# Fitting a helical minibinder to a Chloroflexota response regulator domain

A tryptophan in a loop near the target's N terminus is the most distinctive residue of this site, which also offers two adjacent helical leucines and a stretch of strand. The target is a response regulatory domain-containing protein from Chloroflexota, and its partner is a 71-residue minibinder.

Target: MVAWNSSGANKMQNILVISKDEEMLNVWTTFFREKNYQVICEKNPNEGLQTSRLLTPALIIIDLDLSQSEYLEFCRQIRSTTNGSILVLASKNNESDISNYYQVGADELITKPVNPMAVLIKAITRLARQEWITPRKEVVQVHV

Starting binder: SSDEEDKREFRRLVRENPKKLKRFLRLFNRLQESEDFEEKKERLEELKRFLRENPAVARIFELYRELRRRR

The two are predicted to dock like this:
């Protein structure tokens, strides 16, 4: 019989940041750790995807320099690995680009260049309102 | 592949890989219990290496998550 240990997932929430921008990473990790989040940074998209599968983070911040089509596909892949909030930082976002990001499962799109504190504020707001680590449980609410 | 085909593959791989799956579960639980950034990073890399070296277990984990999500 195979059993997964999921009981400890609610004590400290994981944040995954996928970015090659070392300066932004340092700012975000400092603020999030001061607020008792466990922040994991990945520079490689494929490593980020695997980390998302293993940690099911409550929040994922994606800050990559990819073509539009590559970025949308990566967002779709990340969405498939977790129910957490997905914040995407991207350049040159016209109305069609914005719609495409939301269609692939992004929860927020933030146009670069960004103020790092503005990203932090959006992230904290998402974490306060969203269920970061709990999958939907339609069938378990029938206990009355 | 269909949900039934995935369930059969999942059950077969679990049956065929009991020791390696047990080790995966231990590594996975150690990762989830980590409360320190450096410790979590080390345990994450250890688990990633284990999955690269054990593709059957990686497939078990993938199937488990997909089947749970689809219900």
């Amino acid at each position: 019989m195979v059993a997964w240990n999921s009981s400890g997932a609610n004590k400290m929430q994981n944040i995954l940041v996928i970015s090659k921008d070392e300066e932004m990473l340092n700012v975000w990790t400092t603020f999030f750790r001061e607020k008792n989040y466990q922040v994991i940074c990945e520079k490689n998209p494929n490593e980020g995807l695997q980390t998302s599968r293993l940690l099911t983070p409550a929040l994922i911040i994606i800050d990559l320099d990819l073509s539009q089509s590559e970025y949308l596909e990566f967002c779709r892949q990340i969405r498939s690995t977790t129910n957490g909030s997905i914040l995407v930082l991207a350049s040159k976002n016209n109305e069609s680009d914005i719609s495409n990001y939301y269609q692939v499962g992004a929860d927020e799109l933030i146009t670069k260049p960004v103020n790092p504190m503005a990203v932090l504020i959006k992230a904290i707001t998402r974490l306060a309102r969203q269920e970061w680590i709990t999958p939907r449980k339609e069938v378990v609410q029938v206990h009355v | 592949s269909s949900d039934e085909e995935d369930k059969r593959e999942f059950r077969r791989l679990v049956r065929e890989n009991p020791k390696k799956l047990k080790r995966f579960l231990r590594l996975f639980n150690r990762l989830q219990e980590s409360e320190d950034f450096e410790e979590k990073k080390e345990r994450l890399e250890e688990l990633k290496r284990f999955l690269r070296e054990n593709p059957a277990v990686a497939r078990i984990f993938e199937l488990y998550r997909e089947l749970r999500r689809r219900r």

All structures and binding changes here are computed, and none is confirmed by measurement. Each round makes substitutions in the parent, the best binder so far.

## 1. Y64F

Binder Tyr64, in helix 4, rests against target Trp4. Is Y64F likely to make the binder stickier?

Result: No, likely less sticky, and the parent stays. The variant has no reliable placement, so contacts cannot explain the cost of removing the hydroxyl.

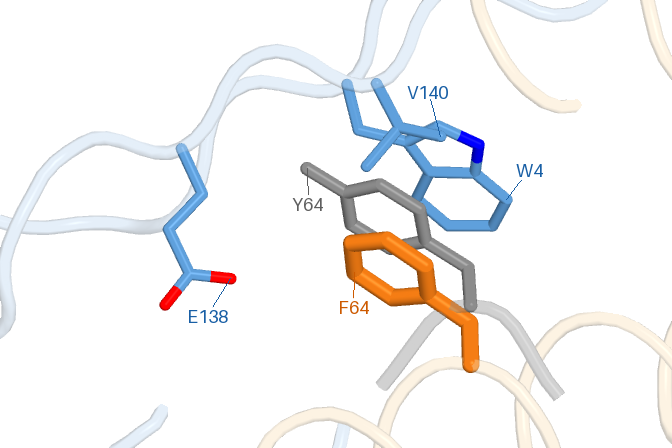
Y64F, with the old side chain gray, the new one orange, and target Trp4, Glu138 and Val140 blue. These views use one predicted model apiece and draw its polar contacts as dashes; the description keeps to bonds found in a majority of the models.

## 2. F37Q

In helix 3, binder Phe37 lies against target Arg33 and Val39. Assume F37Q is introduced. Is binding predicted to drop?

Result: No, it's predicted to stay level, and the parent is kept. Gln37 meets target Gln38 and hydrogen-bonds to the Val39 backbone, perhaps offsetting lost contacts with target Thr51 and the Glu47 backbone.

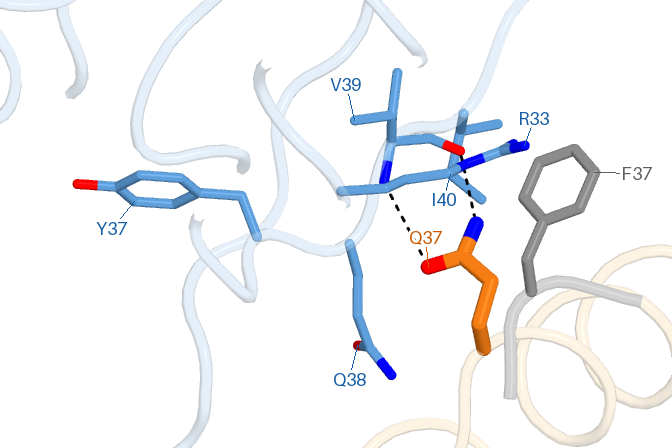
F37Q beside target Arg33, Gln38 and Val39.

## 3. L21F

Binder Leu21, in helix 2, touches target Val2. Briefly: what does L21F do to binding?

Result: It's predicted to improve it, and the variant becomes the parent. Phe21 contacts target Val142 instead, where its larger ring may bury more nonpolar surface.

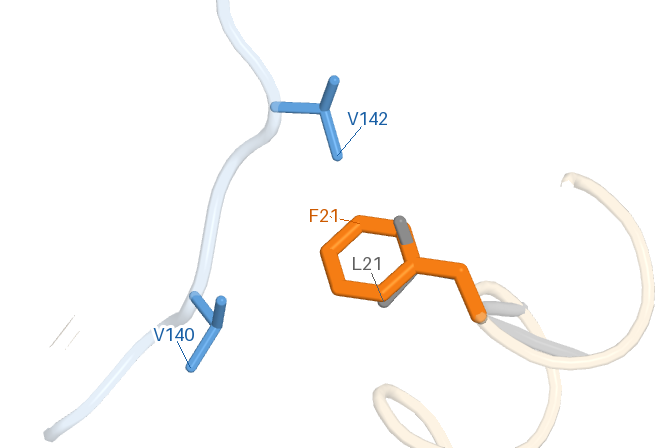
L21F near target Val140 and Val142, with the old binder laid onto the new pose.

## 4. F21L+F37E

Binder Phe21 contacts target Val142, while Phe37 now meets target Arg33 and Ile40. Is F21L+F37E likely to tighten the hold?

Result: No, it's likely far weaker, and the parent stays. No dependable pose emerges. Undoing the previous gain probably contributes, but the glutamate's share cannot be separated.

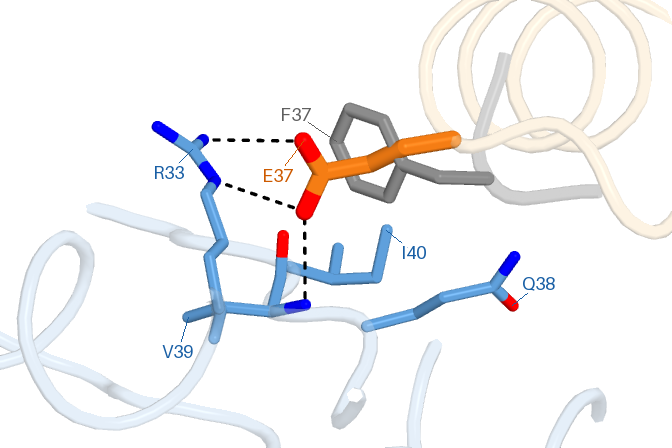
F37E beside target Arg33 and Ile40.

## 5. R68N

Binder Arg68, in helix 4, forms a salt bridge with target Glu138. Suppose R68N is made. Is binding predicted to fall?

Result: No, it's predicted to hold steady, and Arg68 is retained. Asn68 makes no lasting contact, suggesting that the bridge adds little.

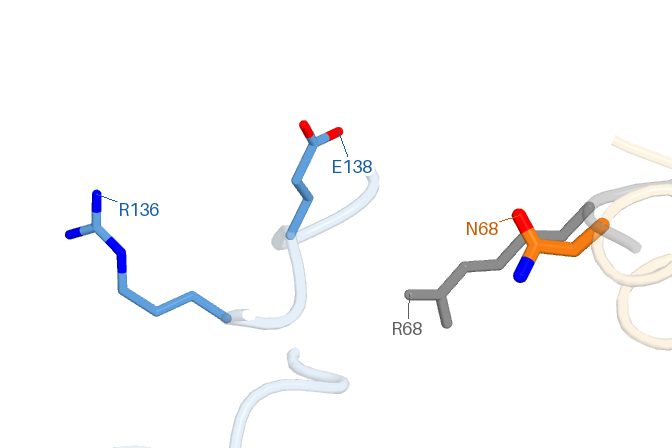
R68N near target Arg136 and Glu138.

## 6. K40E+L44F

In binder helix 3, Lys40 leans on target Gln38, and Leu44 on target Thr51 and Leu54. Briefly: how does K40E+L44F affect binding?

Result: It's predicted to impair it severely, and neither is kept. The binder cannot be placed with confidence. The reversed charge, the bulkier ring or both could be responsible.

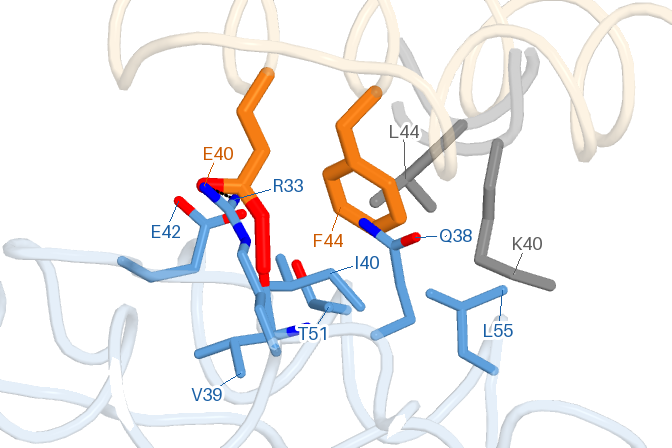
K40E+L44F among target Gln38, Ile40, Thr51 and Leu55.

## 7. L25Y

Binder Leu25, in helix 2, sits against target Val140. Is L25Y likely to make the binder stickier?

Result: No, binding is likely unchanged, and the parent stays. Tyr25 finds no stable partner, so that contact seems dispensable in this parent.

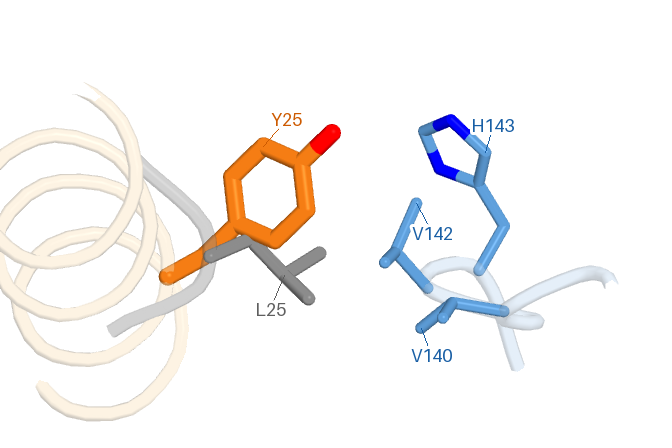
L25Y near target Val140, Val142 and His143.

## 8. N29M+Q32I

In binder helix 2, Asn29 grazes target Glu138, Val139 and Val140, while Gln32 hydrogen-bonds to the target's Leu54 backbone. Assume N29M+Q32I is introduced. Is binding predicted to drop?

Result: Yes, it's predicted to drop sharply, and both are discarded. The pose is uncertain. Replacing both amides with nonpolar groups may sacrifice hydrogen bonding, though neither substitution can be blamed alone.

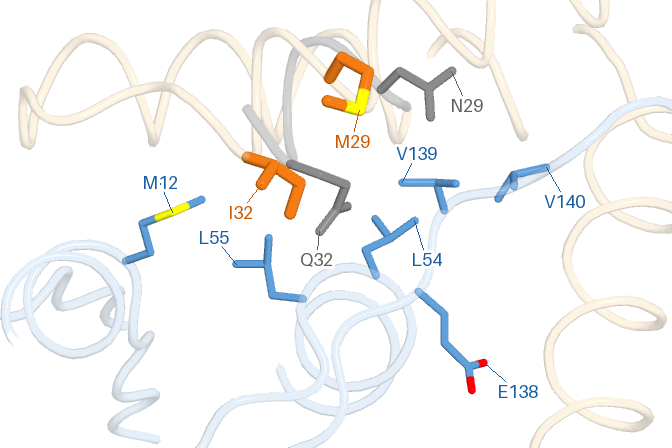
N29M+Q32I near target Leu54, Glu138, Val139 and Val140.

## 9. Q32L

Binder Gln32 offers its amide to the target's Leu54 backbone. In short: what does Q32L do to binding?

Result: It's predicted to impair it, so Gln32 stays. Leu32 only brushes target Leu54, and the missing hydrogen bond may be part of the cost. Binder Leu44 gains target Leu55, but binder Phe37 loses target Ile40.

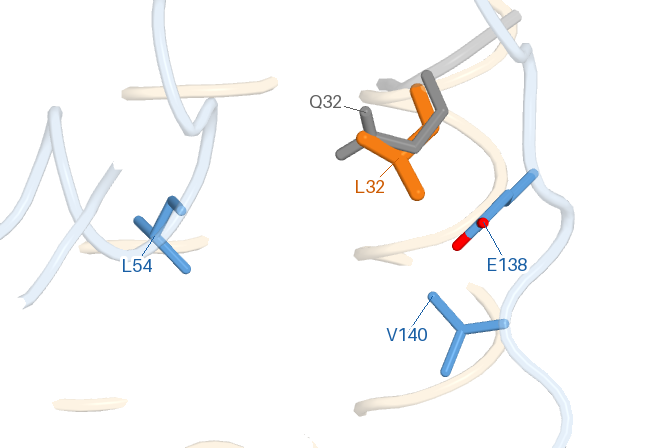
Q32L beside target Leu54.

## 10. F37H+L47E

In binder helix 3, Phe37 touches target Arg33 and Ile40, and Leu47 touches target Leu54. Is F37H+L47E likely to make the binder stickier?

Result: No, likely far less sticky, and the parent stays. There is no trustworthy pose. A charge against the target's leucine is a plausible cause, but the histidine may also contribute.

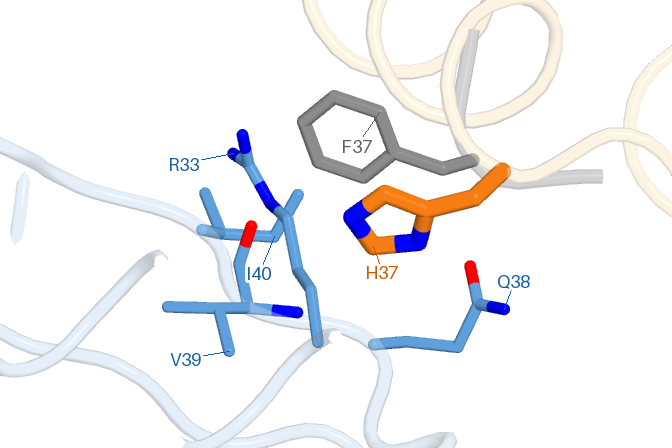
F37H near target Arg33 and Ile40, with the variant laid onto the parent's pose.

## 11. Y64F+R69K

In binder helix 4, Tyr64 now rests on target Val140, and Arg69 skims target Ser80. Suppose Y64F+R69K is made. Is binding predicted to weaken?

Result: No, it's predicted to stay level, and neither is adopted. Phe64 keeps the valine contact, and Lys69 hydrogen-bonds to the target's Ser80 backbone. The contrast with round 1 could reflect the different parent or compensation by the lysine.

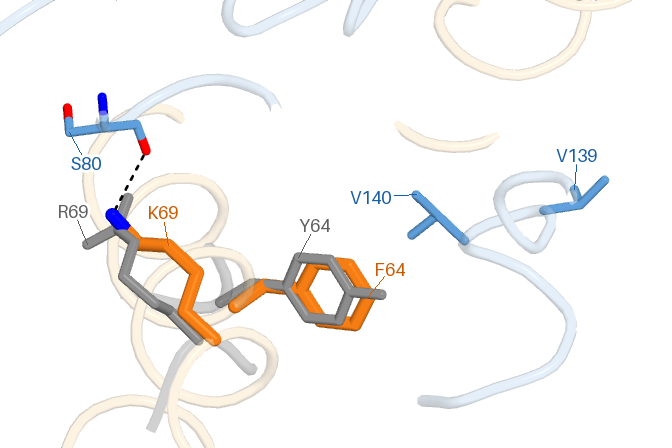
Y64F+R69K near target Ser80 and Val140.

## 12. F10Y

Binder Phe10, in helix 1, has no persistent target contact. Briefly: how does F10Y affect binding?

Result: It's predicted to improve it, giving a new parent. Tyr10 only grazes target Trp4, but binder Lys22 now meets target Val2, binder Phe28 meets Trp4, and binder Asn29 hydrogen-bonds to the target's Ala3 backbone. The benefit may be indirect, through better seating of the target's N-terminal loop.

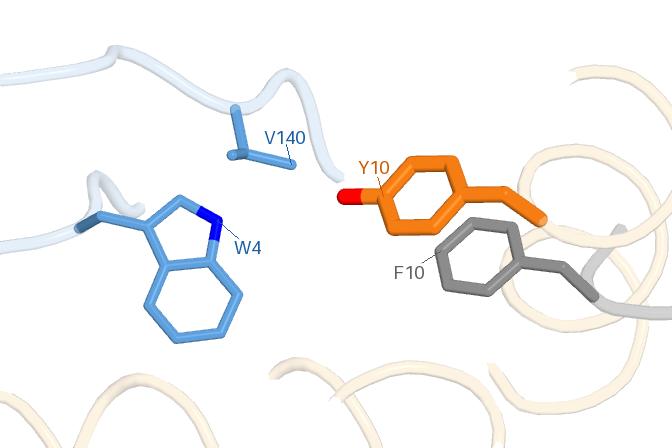
F10Y near target Trp4 and Val140.

## 13. Q32H

Binder Gln32 bonds to the target's Leu54 backbone and now, through its own backbone, to target Lys11. Is Q32H likely to strengthen the grip?

Result: No, it likely weakens it, and Gln32 stays. His32 keeps the Leu54 bond and touches target Leu55, but the binder loses hydrogen bonds to target Ala3, Lys11, Gln38 and Glu47. Glutamine's shape may suit the wider network better.

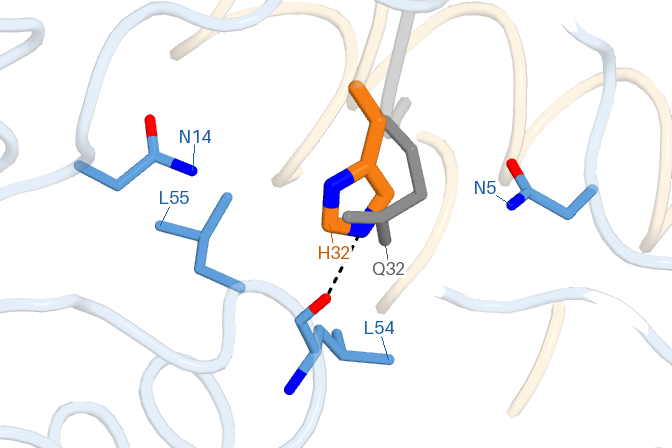
Q32H beside target Leu54 and Leu55.

## 14. L47W

Binder Leu47 nestles against target Leu54. Assume L47W is introduced. Is binding predicted to drop?

Result: Yes, it's predicted to drop steeply, and Leu47 remains. No convincing placement is found. The indole may be too large for a space that fits leucine.

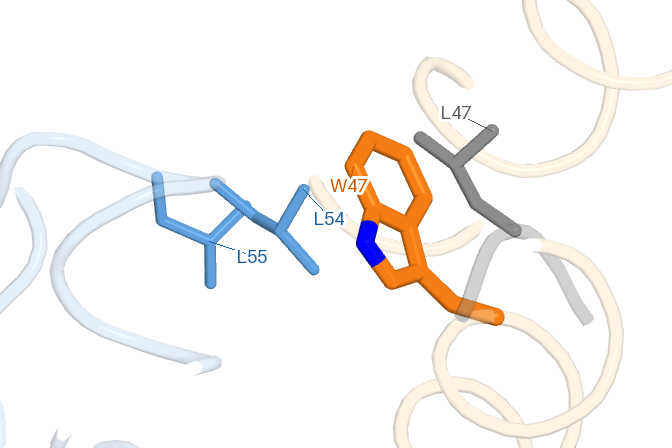
L47W beside target Leu54 and Leu55.

## 15. S34T+F37S

Binder Ser34, in a loop, hydrogen-bonds through its backbone to target Gln38, while binder Phe37 lies against target Arg33. In short: what does S34T+F37S do to binding?

Result: It's predicted to improve it, and both are carried forward. Thr34 keeps the backbone bond, and Ser37 hydrogen-bonds to the target's Val39 backbone. Binder Glu38 gains a salt bridge with target Arg33, while binder Tyr10 and Lys40 reach target Val142 and Leu55, respectively. Removing the ring may allow a closer approach, but the credit belongs to the pair.

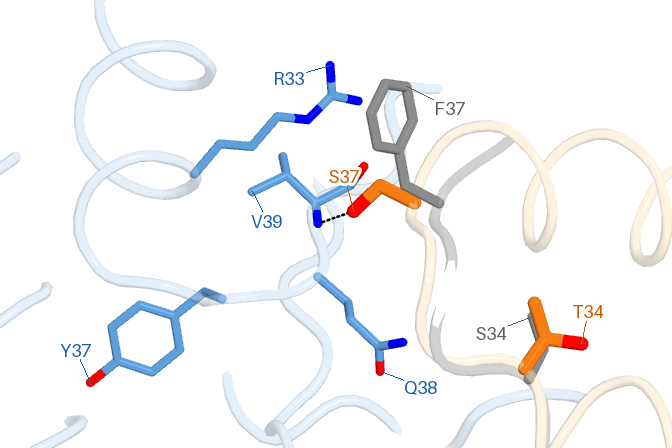
S34T+F37S beside target Arg33, Gln38 and Val39.

## 16. R71Q

Arg71, at the binder's C terminus, lightly touches target Glu138. Is R71Q likely to make the binder stickier?

Result: No, binding is likely unchanged, and the parent stays. Gln71 holds no steady contact, and binder Tyr10 loses target Val142, apparently at little cost.

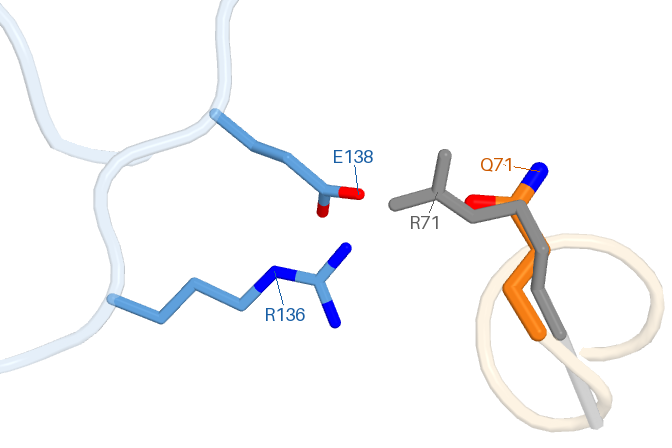
R71Q near target Arg136 and Glu138.

## Which design comes out best?

The round 15 design, carrying F10Y+L21F+S34T+F37S, is predicted to bind far better than the start, with a confidently modelled interface.

Final binder: SSDEEDKREYRRLVRENPKKFKRFLRLFNRLQETEDSEEKKERLEELKRFLRENPAVARIFELYRELRRRR

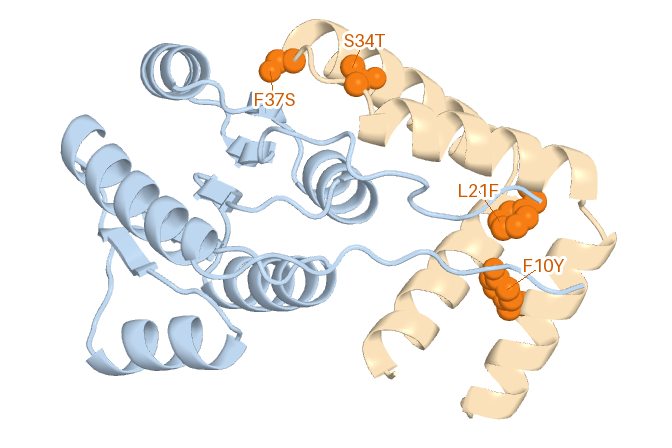
The final complex, target pale blue and binder pale orange, with side chains that differ from the start as orange spheres.

## What does this target want from a binder?

The predictions favor nonpolar cover for two patches. Target Trp4 gathers the binder's aromatic Phe21, Phe24, Phe28, Phe61 and Tyr64, along with Leu25, and tyrosine is preferred to phenylalanine at binder position 10. Target Leu54 and Leu55 take binder Leu31, Leu44 and Leu47.

Around these patches, they favor polar partners: binder Gln32 for the target's Leu54 backbone, Thr34 together with a small Ser37 along the target's strand, and Glu38 for target Arg33. Binder Lys40 hydrogen-bonds to target Asn14 and Gln38, while binder Lys41 and Lys48 pair with target Glu42, and Lys48 also with target Glu47.

They disfavor tryptophan at binder position 47 and leucine or histidine at 32. The pairs F21L+F37E, K40E+L44F, N29M+Q32I and F37H+L47E are also best avoided, though their individual effects are unresolved. Tyrosine is the safer choice at 64, while the arginines at 68 and 71 appear replaceable.